The terminase small subunit presents a binder with a mixed surface: leucines, isoleucines and tyrosines lie among serines and charged side chains, along helices and loops. The chemical problem is to cover the oily parts without stranding polar groups away from water. The binder here is a 65-residue minibinder with two helices. All structures and outcomes below are computed, and none has been checked by experiment.

Target sequence: MDLFDLRDFKVTISPKALIVPEFKALWDRDESKNKSTALSELAYVYYLSDFKSPYLLSLDISVVKHTVAKDFMKDENYKPDDLVEEAIKKYKSLQETPSMRLLNSSLVTVSKLTDYLESVDLDERDDKNKPIYKPSDITNSLKSIGGIVESLTKVRDQVEKEITQAGALRGQRKKGNREDPR

Starting binder: SLEEERAVEELLKNTRELKANMENIVAMLKDGVADSSEFEAAVKALGALEKQVETYLARLRKARQ

Backbone model:
Amino acid sequence: MDLFDLRDFKVTISPKALIVPEFKALWDRDESKNKSTALSELAYVYYLSDFKSPYLLSLDISVVKHTVAKDFMKDENYKPDDLVEEAIKKYKSLQETPSMRLLNSSLVTVSKLTDYLESVDLDERDDKNKPIYKPSDITNSLKSIGGIVESLTKVRDQVEKEITQAGALRGQRKKGNREDPR
Amino acid sequence: SLEEERAVEELLKNTRELKANMENIVAMLKDGVADSSEFEAAVKALGALEKQVETYLARLRKARQ
């Protein structure tokens, strides 16, 4: 379901998106004829929450929020109000597919495990003065994490295909407008 | 697709291997009477992920029939 139209770095809203109460609330509260505030808010919602957002490639959510706010609200210190936050939550929930759920669960798990493994002290010893950690357990775990990341890249490519194909079937919009995959 | 199915199969394999490694670390920590709670949480999280991957893989295989 395509709720947003992208053209020349601008986000517009499909008429069907106004069925979604959270998006309708943002649209209706902007009393201007050109809806410029609502469109800026919806661009913020889109780029902070859409799976394909190039801004979400950053690992630091504070940098993401700052950059999106700068680019689309023209205020790098912008803080979204409750209506914008609810629209973000709603749009994230509308994108939940089995593929996206798997991707998100895997990323959360891998991130937590990487943090645990990086905190390990290989010189730590038990009460019998024996090393607690076997180095091969740590290196094998990092190798398995590397394999998970590689597999997630392939699943991510398939998730992108699924979203693009659903959009193409609904509006006959082709993936080729984005890039030619090889 | 077969490409997605192979990627998910590889994901499942690596998830199981990582879980087994974490279980070994937990066992060593318990034998040494050391705090294992963080790695026990990791085993639980990997178990949940394993089930999600298995369910998704089953759906991919059924859709190909």
């Amino acid at each position: 379901m395509d709720l947003f139209d992208l053209r020349d770095f601008k986000v517009t809203i499909s008429p069907k998106a106004l069925i979604v109460p959270e998006f309708k609330a943002l649209w209706d509260r902007d009393e201007s004829k050109n809806k410029s505030t609502a469109l800026s808010e919806l661009a913020y919602v889109y780029y902070l929450s859409d799976f394909k957002s190039p801004y979400l490639l950053s690992l630091d959510i504070s940098v993401v929020k700052h950059t999106v706010a700068k680019d689309f609200m023209k205020d790098e210190n912008y803080k979204p109000d409750d209506l914008v936050e609810e629209a973000i939550k709603k749009y994230k929930s509308l994108q939940e597919t089995p593929s996206m759920r798997l991707l998100n669960s895997s990323l959360v798990t891998v991130s937590k495990l990487t943090d645990y493994l990086e905190s390990v002290d290989l010189d730590e010893r038990d009460d019998k003065n024996k090393p607690i950690y076997k180095p091969s357990d740590i290196t094998n775990s990092l190798k398995s994490i590397g394999g998970i990341v590689e597999s997630l890249t392939k699943v991510r490519d398939q998730v992108e295909k699924e979203i693009t194909q659903a959009g193409a079937l609904r509006g006959q919009r082709k993936k080729g407008n984005r890039e030619d995959p090889r | 697709s077969l490409e997605e199915e192979r990627a998910v199969e590889e994901l499942l394999k690596n998830t199981r291997e990582l879980k087994a490694n974490m279980e070994n670390i937990v066992a060593m920590l318990k034998d040494g009477v050391a705090d294992s709670s963080e790695f026990e949480a990791a085993v639980k999280a990997l178990g949940a992920l394993e089930k999600q991957v298995e369910t998704y893989l089953a759906r991919l295989r059924k859709a190909r029939q």

Each step makes one or more substitutions in the running best and is compared with it.

## Step 1: Ala41

Binder Ala41, in helix 2, only grazes target Tyr116. What does Ala41 to His do?

Result: The substitution is predicted to be tolerated, and the running best stays. The histidine finds no lasting partner, so its ring apparently adds nothing.

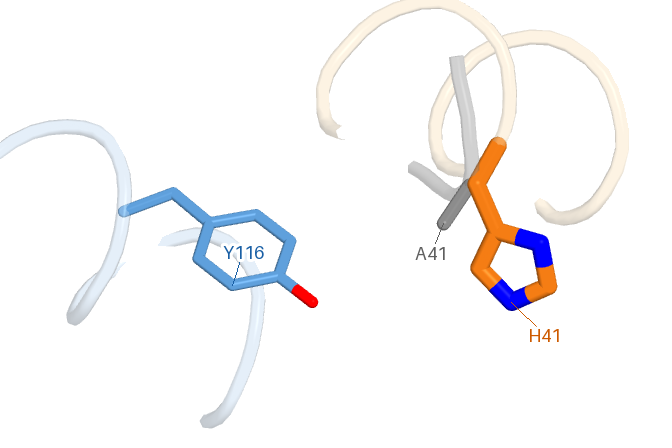
Ala41 to His near target Tyr116, with the old side chain gray, the new one orange and target residues blue. Throughout, dashed lines are the polar contacts of just the one model drawn; some don't hold up in repeat predictions, and the text doesn't count them.

## Step 2: Glu4, Asn21, Tyr56

In helix 1, Glu4 rests against target Gln158, near the like-charged Glu162, and Asn21 brushes target Asp137, Asn140, Ser141 and Ser144. In helix 2, Tyr56 covers target Pro98, Ser99 and Leu102, hydrogen bonding to Ser99. How do Glu4 to Ser, Asn21 to Thr and Tyr56 to Met fare?

Result: The set is predicted to be severely damaging, with no reliable placement of the binder. Losing the tyrosine ring may matter, but its effect is not isolated.

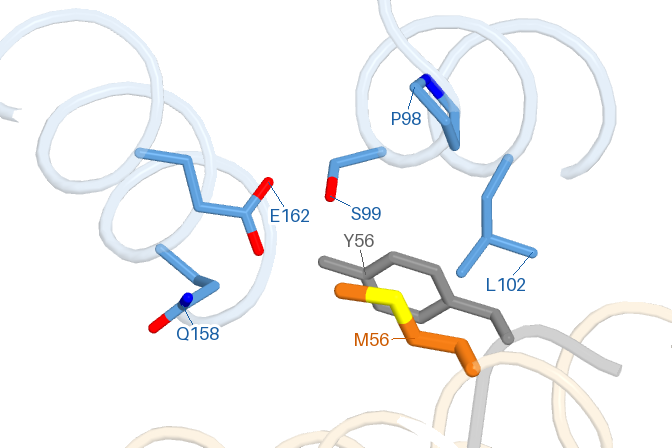
Tyr56 to Met, with target Pro98, Ser99, Leu102, Gln158 and Glu162.

## Step 3: Met28

Met28, late in helix 1, leans on target loop residue Lys134. What follows from Met28 to Phe?

Result: This substitution is predicted to be advantageous and enters the running best. Phe28 lies against target Ile132, Tyr133 and Lys134, probably because a flat ring covers more of the loop than a slender chain. Binder Asn21 also gains a hydrogen bond to the backbone of target Asn140 and contact with Ser141, while binder Met22 reaches target Leu117.

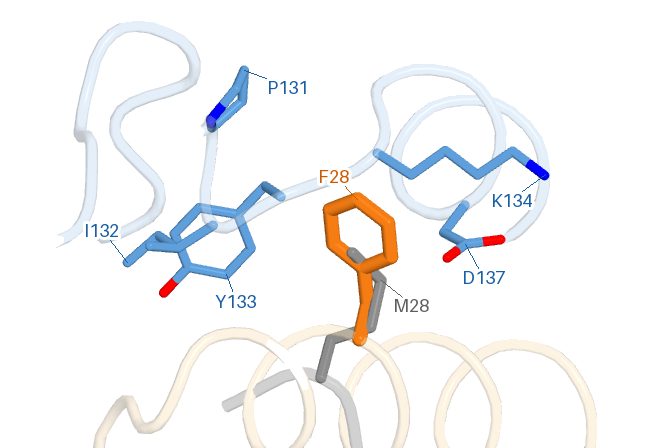
Met28 to Phe, with target Pro131, Ile132, Tyr133, Lys134 and Asp137.

## Step 4: Asn24

Asn24, in helix 1, makes glancing contact with target Asp137. Does Asn24 to Ser matter?

Result: Serine is predicted to be tolerated but is not kept. It hydrogen bonds to Asp137 while binder Ile25 loses contact with target Ile138, changes that may cancel.

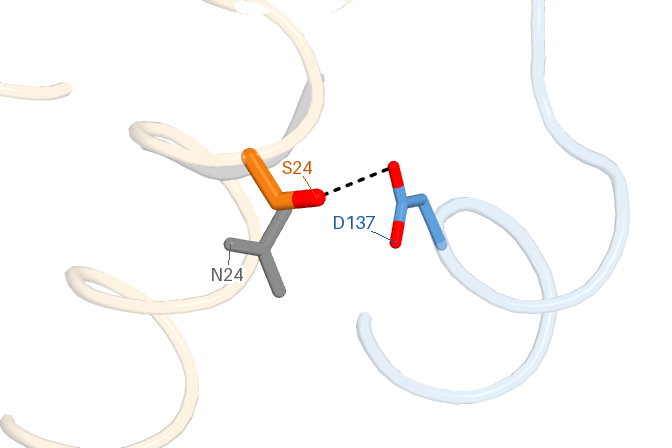
Asn24 to Ser beside target Asp137.

## Step 5: Glu10

Glu10, in helix 1, forms a salt bridge with target Lys154. What happens with Glu10 to Ala?

Result: The change is predicted to be tolerated, and Glu10 stays. Alanine merely skims target Ser151. The bridge seems dispensable, as charge pairs often are when water competes for them.

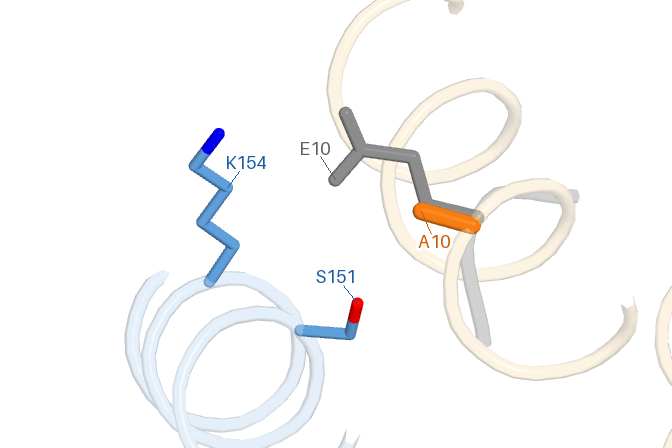
Glu10 to Ala, with target Ser151 and Lys154.

## Step 6: Leu11, Phe39, Tyr56

Leu11, in helix 1, sits among target Leu102, Ile148, Ser151 and Leu152, with a backbone hydrogen bond to Ser151. Phe39, in helix 2, meets target Tyr116, Val120 and Tyr133, and Tyr56 covers Pro98, Ser99 and Leu102. What comes of Leu11 to Ile, Phe39 to His and Tyr56 to Met?

Result: Together they are predicted to be severely damaging, and no dependable complex emerges. Altered shape or added polarity at these largely nonpolar contacts could be responsible.

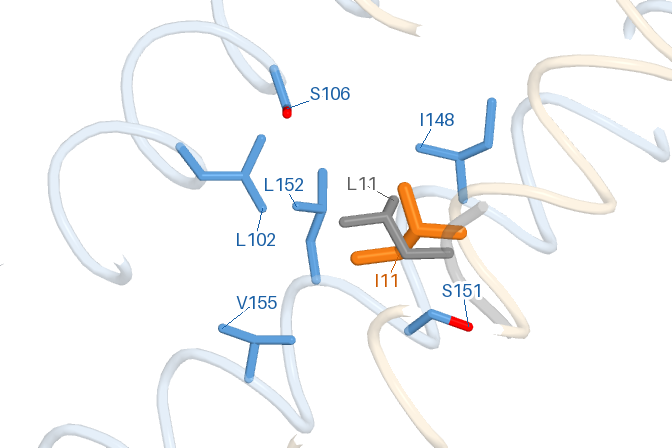
Leu11 to Ile, with target Leu102, Ser106, Ile148, Ser151, Leu152 and Val155.

## Step 7: Glu4, Phe39, Tyr56

Glu4 adjoins target Gln158, Phe39 the Tyr116 patch and Tyr56 the Pro98 patch. How does the binder take Glu4 to Pro, Phe39 to Ile and Tyr56 to Ile?

Result: This combination is predicted to be very damaging, leaving the binding mode uncertain. Isoleucine may be unable to replace a broad ring, though proline could also disturb helix 1.

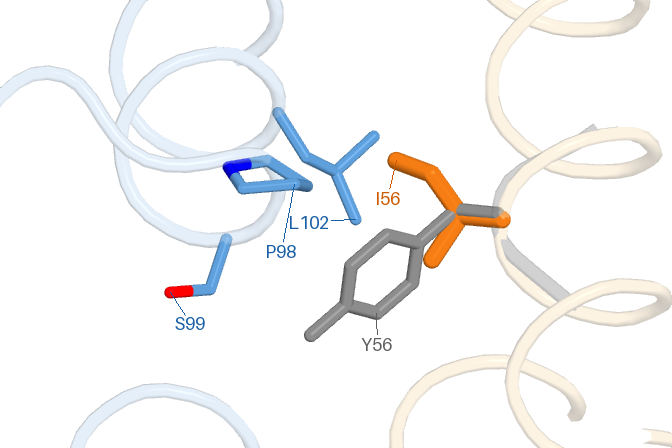
Tyr56 to Ile, overlaid on the earlier design's pose, with target Pro98, Ser99 and Leu102.

## Step 8: Asn14

Asn14, in helix 1, contacts target Gly147 and Ile148 and hydrogen bonds to the Gly147 backbone. What is the effect of Asn14 to Gly?

Result: Glycine is predicted to be tolerated, though not adopted. It has only faint contact with target Ser144 and Ile148, suggesting that the asparagine contributes little.

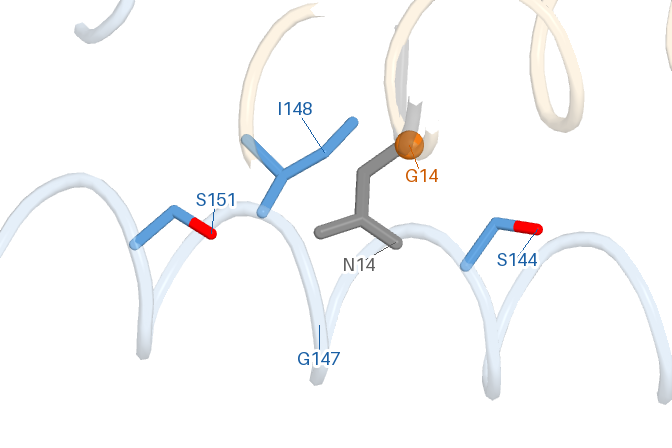
Asn14 to Gly, with target Ser144, Gly147, Ile148 and Ser151.

## Step 9: Leu29

Leu29, late in helix 1, rests on target Ile132 and Tyr133. Where does Leu29 to Tyr lead?

Result: This single substitution is predicted to be severely damaging, and the binder has no convincing position. Tyrosine may be too bulky or too polar for this spot on the loop.

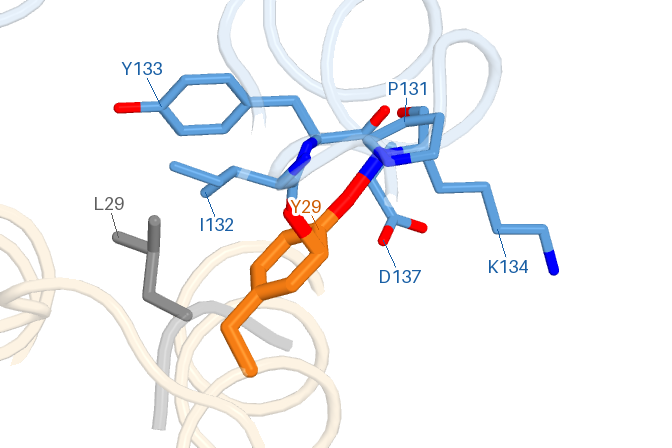
Leu29 to Tyr, with target Pro131, Ile132, Tyr133, Lys134 and Asp137.

## Step 10: Asn14, Asn21, Glu38

Asn14 hydrogen bonds to target Gly147, and Asn21 to target Asn140 and Ser144. Glu38, in helix 2, grazes target Tyr116. What about Asn14 to Thr, Asn21 to Ile and Glu38 to Gln?

Result: The trio is predicted to be tolerated, but the binder docks differently, and the running best stands. Thr14 now meets target Thr139, Leu142 and Lys143, while Ile21 meets Val149 and Glu150. Gln38 touches target Leu107 and hydrogen bonds to Ser111. Losing the asparagines' hydrogen bonds may have allowed the move.

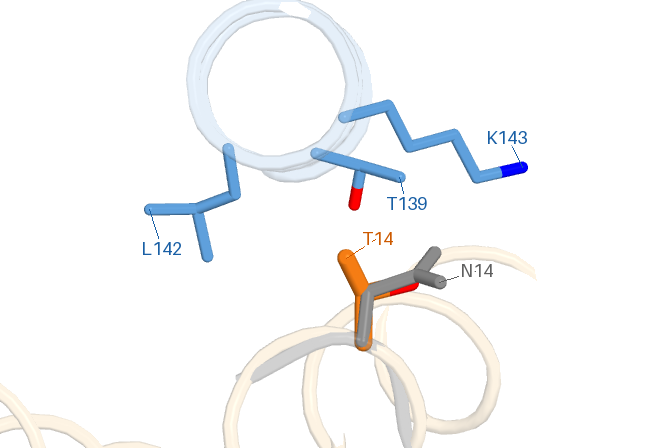
Asn14 to Thr, with the old binder overlaid on the new pose, near target Thr139, Leu142 and Lys143.

## Step 11: Leu46

Leu46, in helix 2, lies against target Leu113. How does Leu46 to Thr turn out?

Result: The smaller residue is predicted to be tolerated and is not retained. It scarcely reaches Leu113, but binder Met22 now does, and binder Ser1 hydrogen bonds to target Gln158, perhaps compensating.

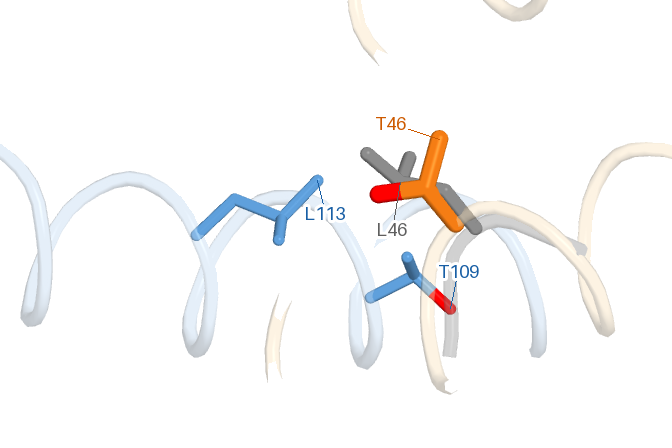
Leu46 to Thr, with target Thr109 and Leu113.

## Step 12: Leu18, Phe28, Leu46

Leu18, midway along helix 1, nestles among target Leu113, Ser141, Ser144, Ile145 and Ile148. Phe28 covers the target's Ile132 loop, and Leu46 touches Leu113. What do Leu18 to Phe, Phe28 to Tyr and Leu46 to His bring?

Result: They are predicted to be strongly damaging, and the binder shifts. Phe18 lands on target Ser106, Thr109, Val110 and Ile148. His46 meets target Leu102 and hydrogen bonds to Ser106, while Tyr28 has no stable contact. Crowding at position 18 is one possible cause.

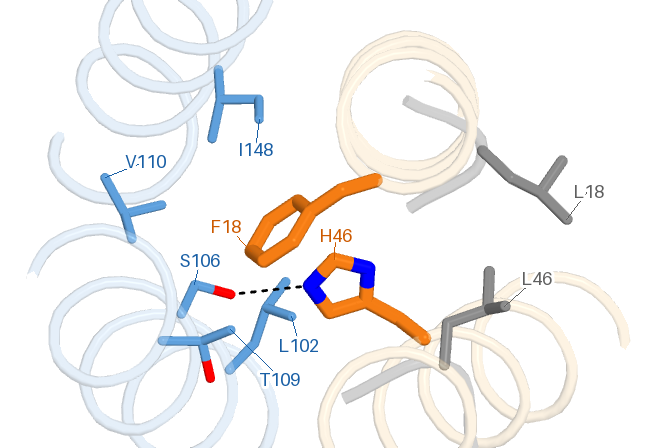
Leu18 to Phe and Leu46 to His, with the old binder overlaid on the new pose, near target Leu102, Ser106, Thr109, Val110 and Ile148.

## Step 13: Glu4, Leu11, Glu38

Glu4 touches target Gln158, Leu11 sits by target Ile148 and Leu152, and Glu38 brushes target Tyr116. What happens with Glu4 to Asn, Leu11 to Phe and Glu38 to Arg?

Result: The group is predicted to be severely damaging and yields no trustworthy arrangement. As in step 6, the site around Leu11 may demand leucine's shape, but other substitutions cloud both cases.

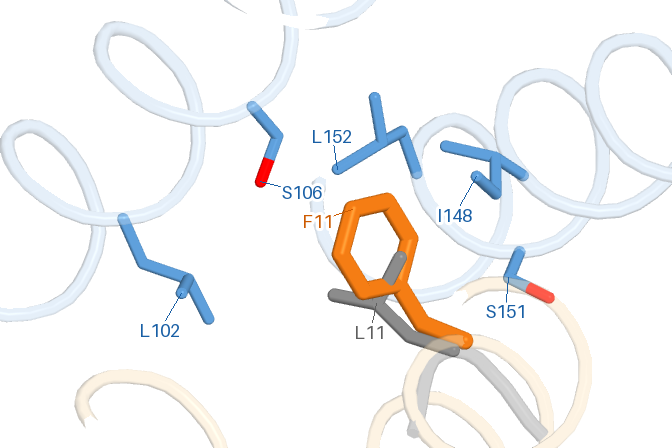
Leu11 to Phe, overlaid on the earlier design's pose, with target Leu102, Ser106, Ile148, Ser151 and Leu152.

## Step 14: Asn14, Glu17, Glu38

Asn14 contacts target Gly147 and Ile148, Glu17 in helix 1 skims target Ser144, and Glu38 skims Tyr116. How do Asn14 to Gln, Glu17 to Gln and Glu38 to Lys compare?

Result: The three are predicted to be advantageous and join the running best. Gln14 keeps its neighbors without the hydrogen bond, Gln17 remains peripheral, and Lys38 settles against Tyr116. That contact, or reduced negative charge, may help, but no substitution can take sole credit.

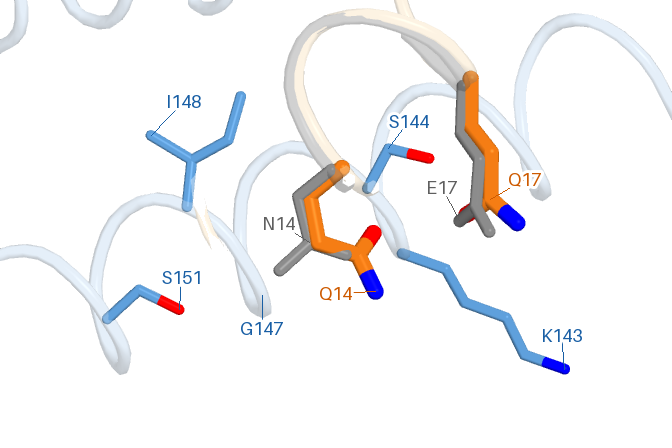
Asn14 to Gln and Glu17 to Gln, with target Lys143, Ser144, Gly147, Ile148 and Ser151.

## Step 15: Glu4, Ile25, Ala45

Glu4 lies near target Gln158 and Glu162. Ile25, in helix 1, contacts target Tyr133, Asp137 and Ile138, and Ala45, in helix 2, grazes target Thr109. What follows Glu4 to Gln, Ile25 to Leu and Ala45 to Arg?

Result: This set is predicted to be damaging and is dropped. Gln4 still touches Gln158, but both Leu25 and binder Phe39 lose Tyr133, and Arg45 presses against the like-charged target Lys112. These costs plausibly outweigh any relief of repulsion from Glu162.

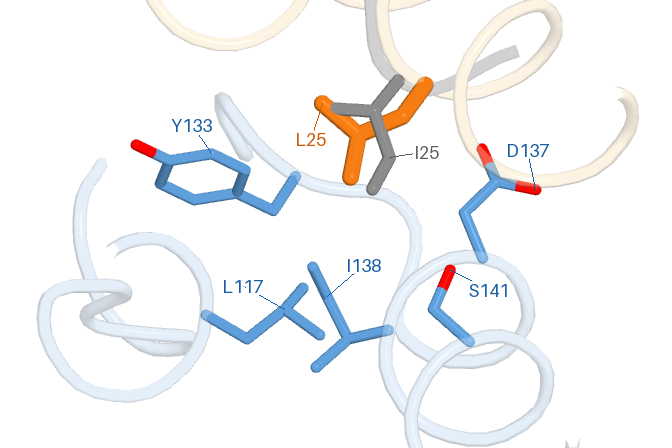
Ile25 to Leu, with target Leu117, Tyr133, Asp137, Ile138 and Ser141.

## What this target wants

The overall best carries Met28 to Phe, Asn14 to Gln, Glu17 to Gln and Glu38 to Lys. Its interface is confidently modelled and predicted to be far better than the starting one.

Final binder: SLEEERAVEELLKQTRQLKANMENIVAFLKDGVADSSKFEAAVKALGALEKQVETYLARLRKARQ

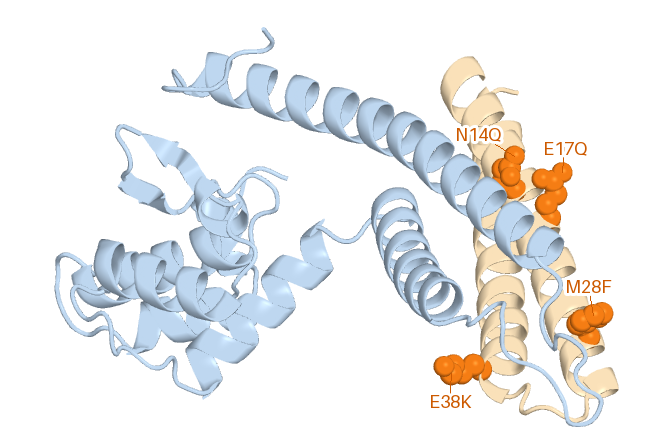
The final complex, with the target pale blue, the binder pale orange and side chains that differ from the start as orange spheres.

The predictions favor a largely nonpolar face. The clearest evidence is at the target's Ile132 to Lys134 loop, where phenylalanine beats methionine at binder position 28 and leucine far outdoes tyrosine at 29. Aliphatic Leu11, Leu18 and Ile25 line the target from Tyr133 to Leu152, while aromatic Phe39 and Tyr56 cover the Tyr116 and Pro98 patches. Keeping these five looks prudent, although they change only in groups.

Binder positions 10, 14, 24, 41 and 46 are more forgiving, and the predictions favor Gln14, Gln17 and Lys38 as a set. They argue against tyrosine at 29 and, more tentatively, against reshaping the leucines at 11 and 18, removing the rings at 39 and 56, giving up contact with target Tyr133, or placing positive charge beside target Lys112.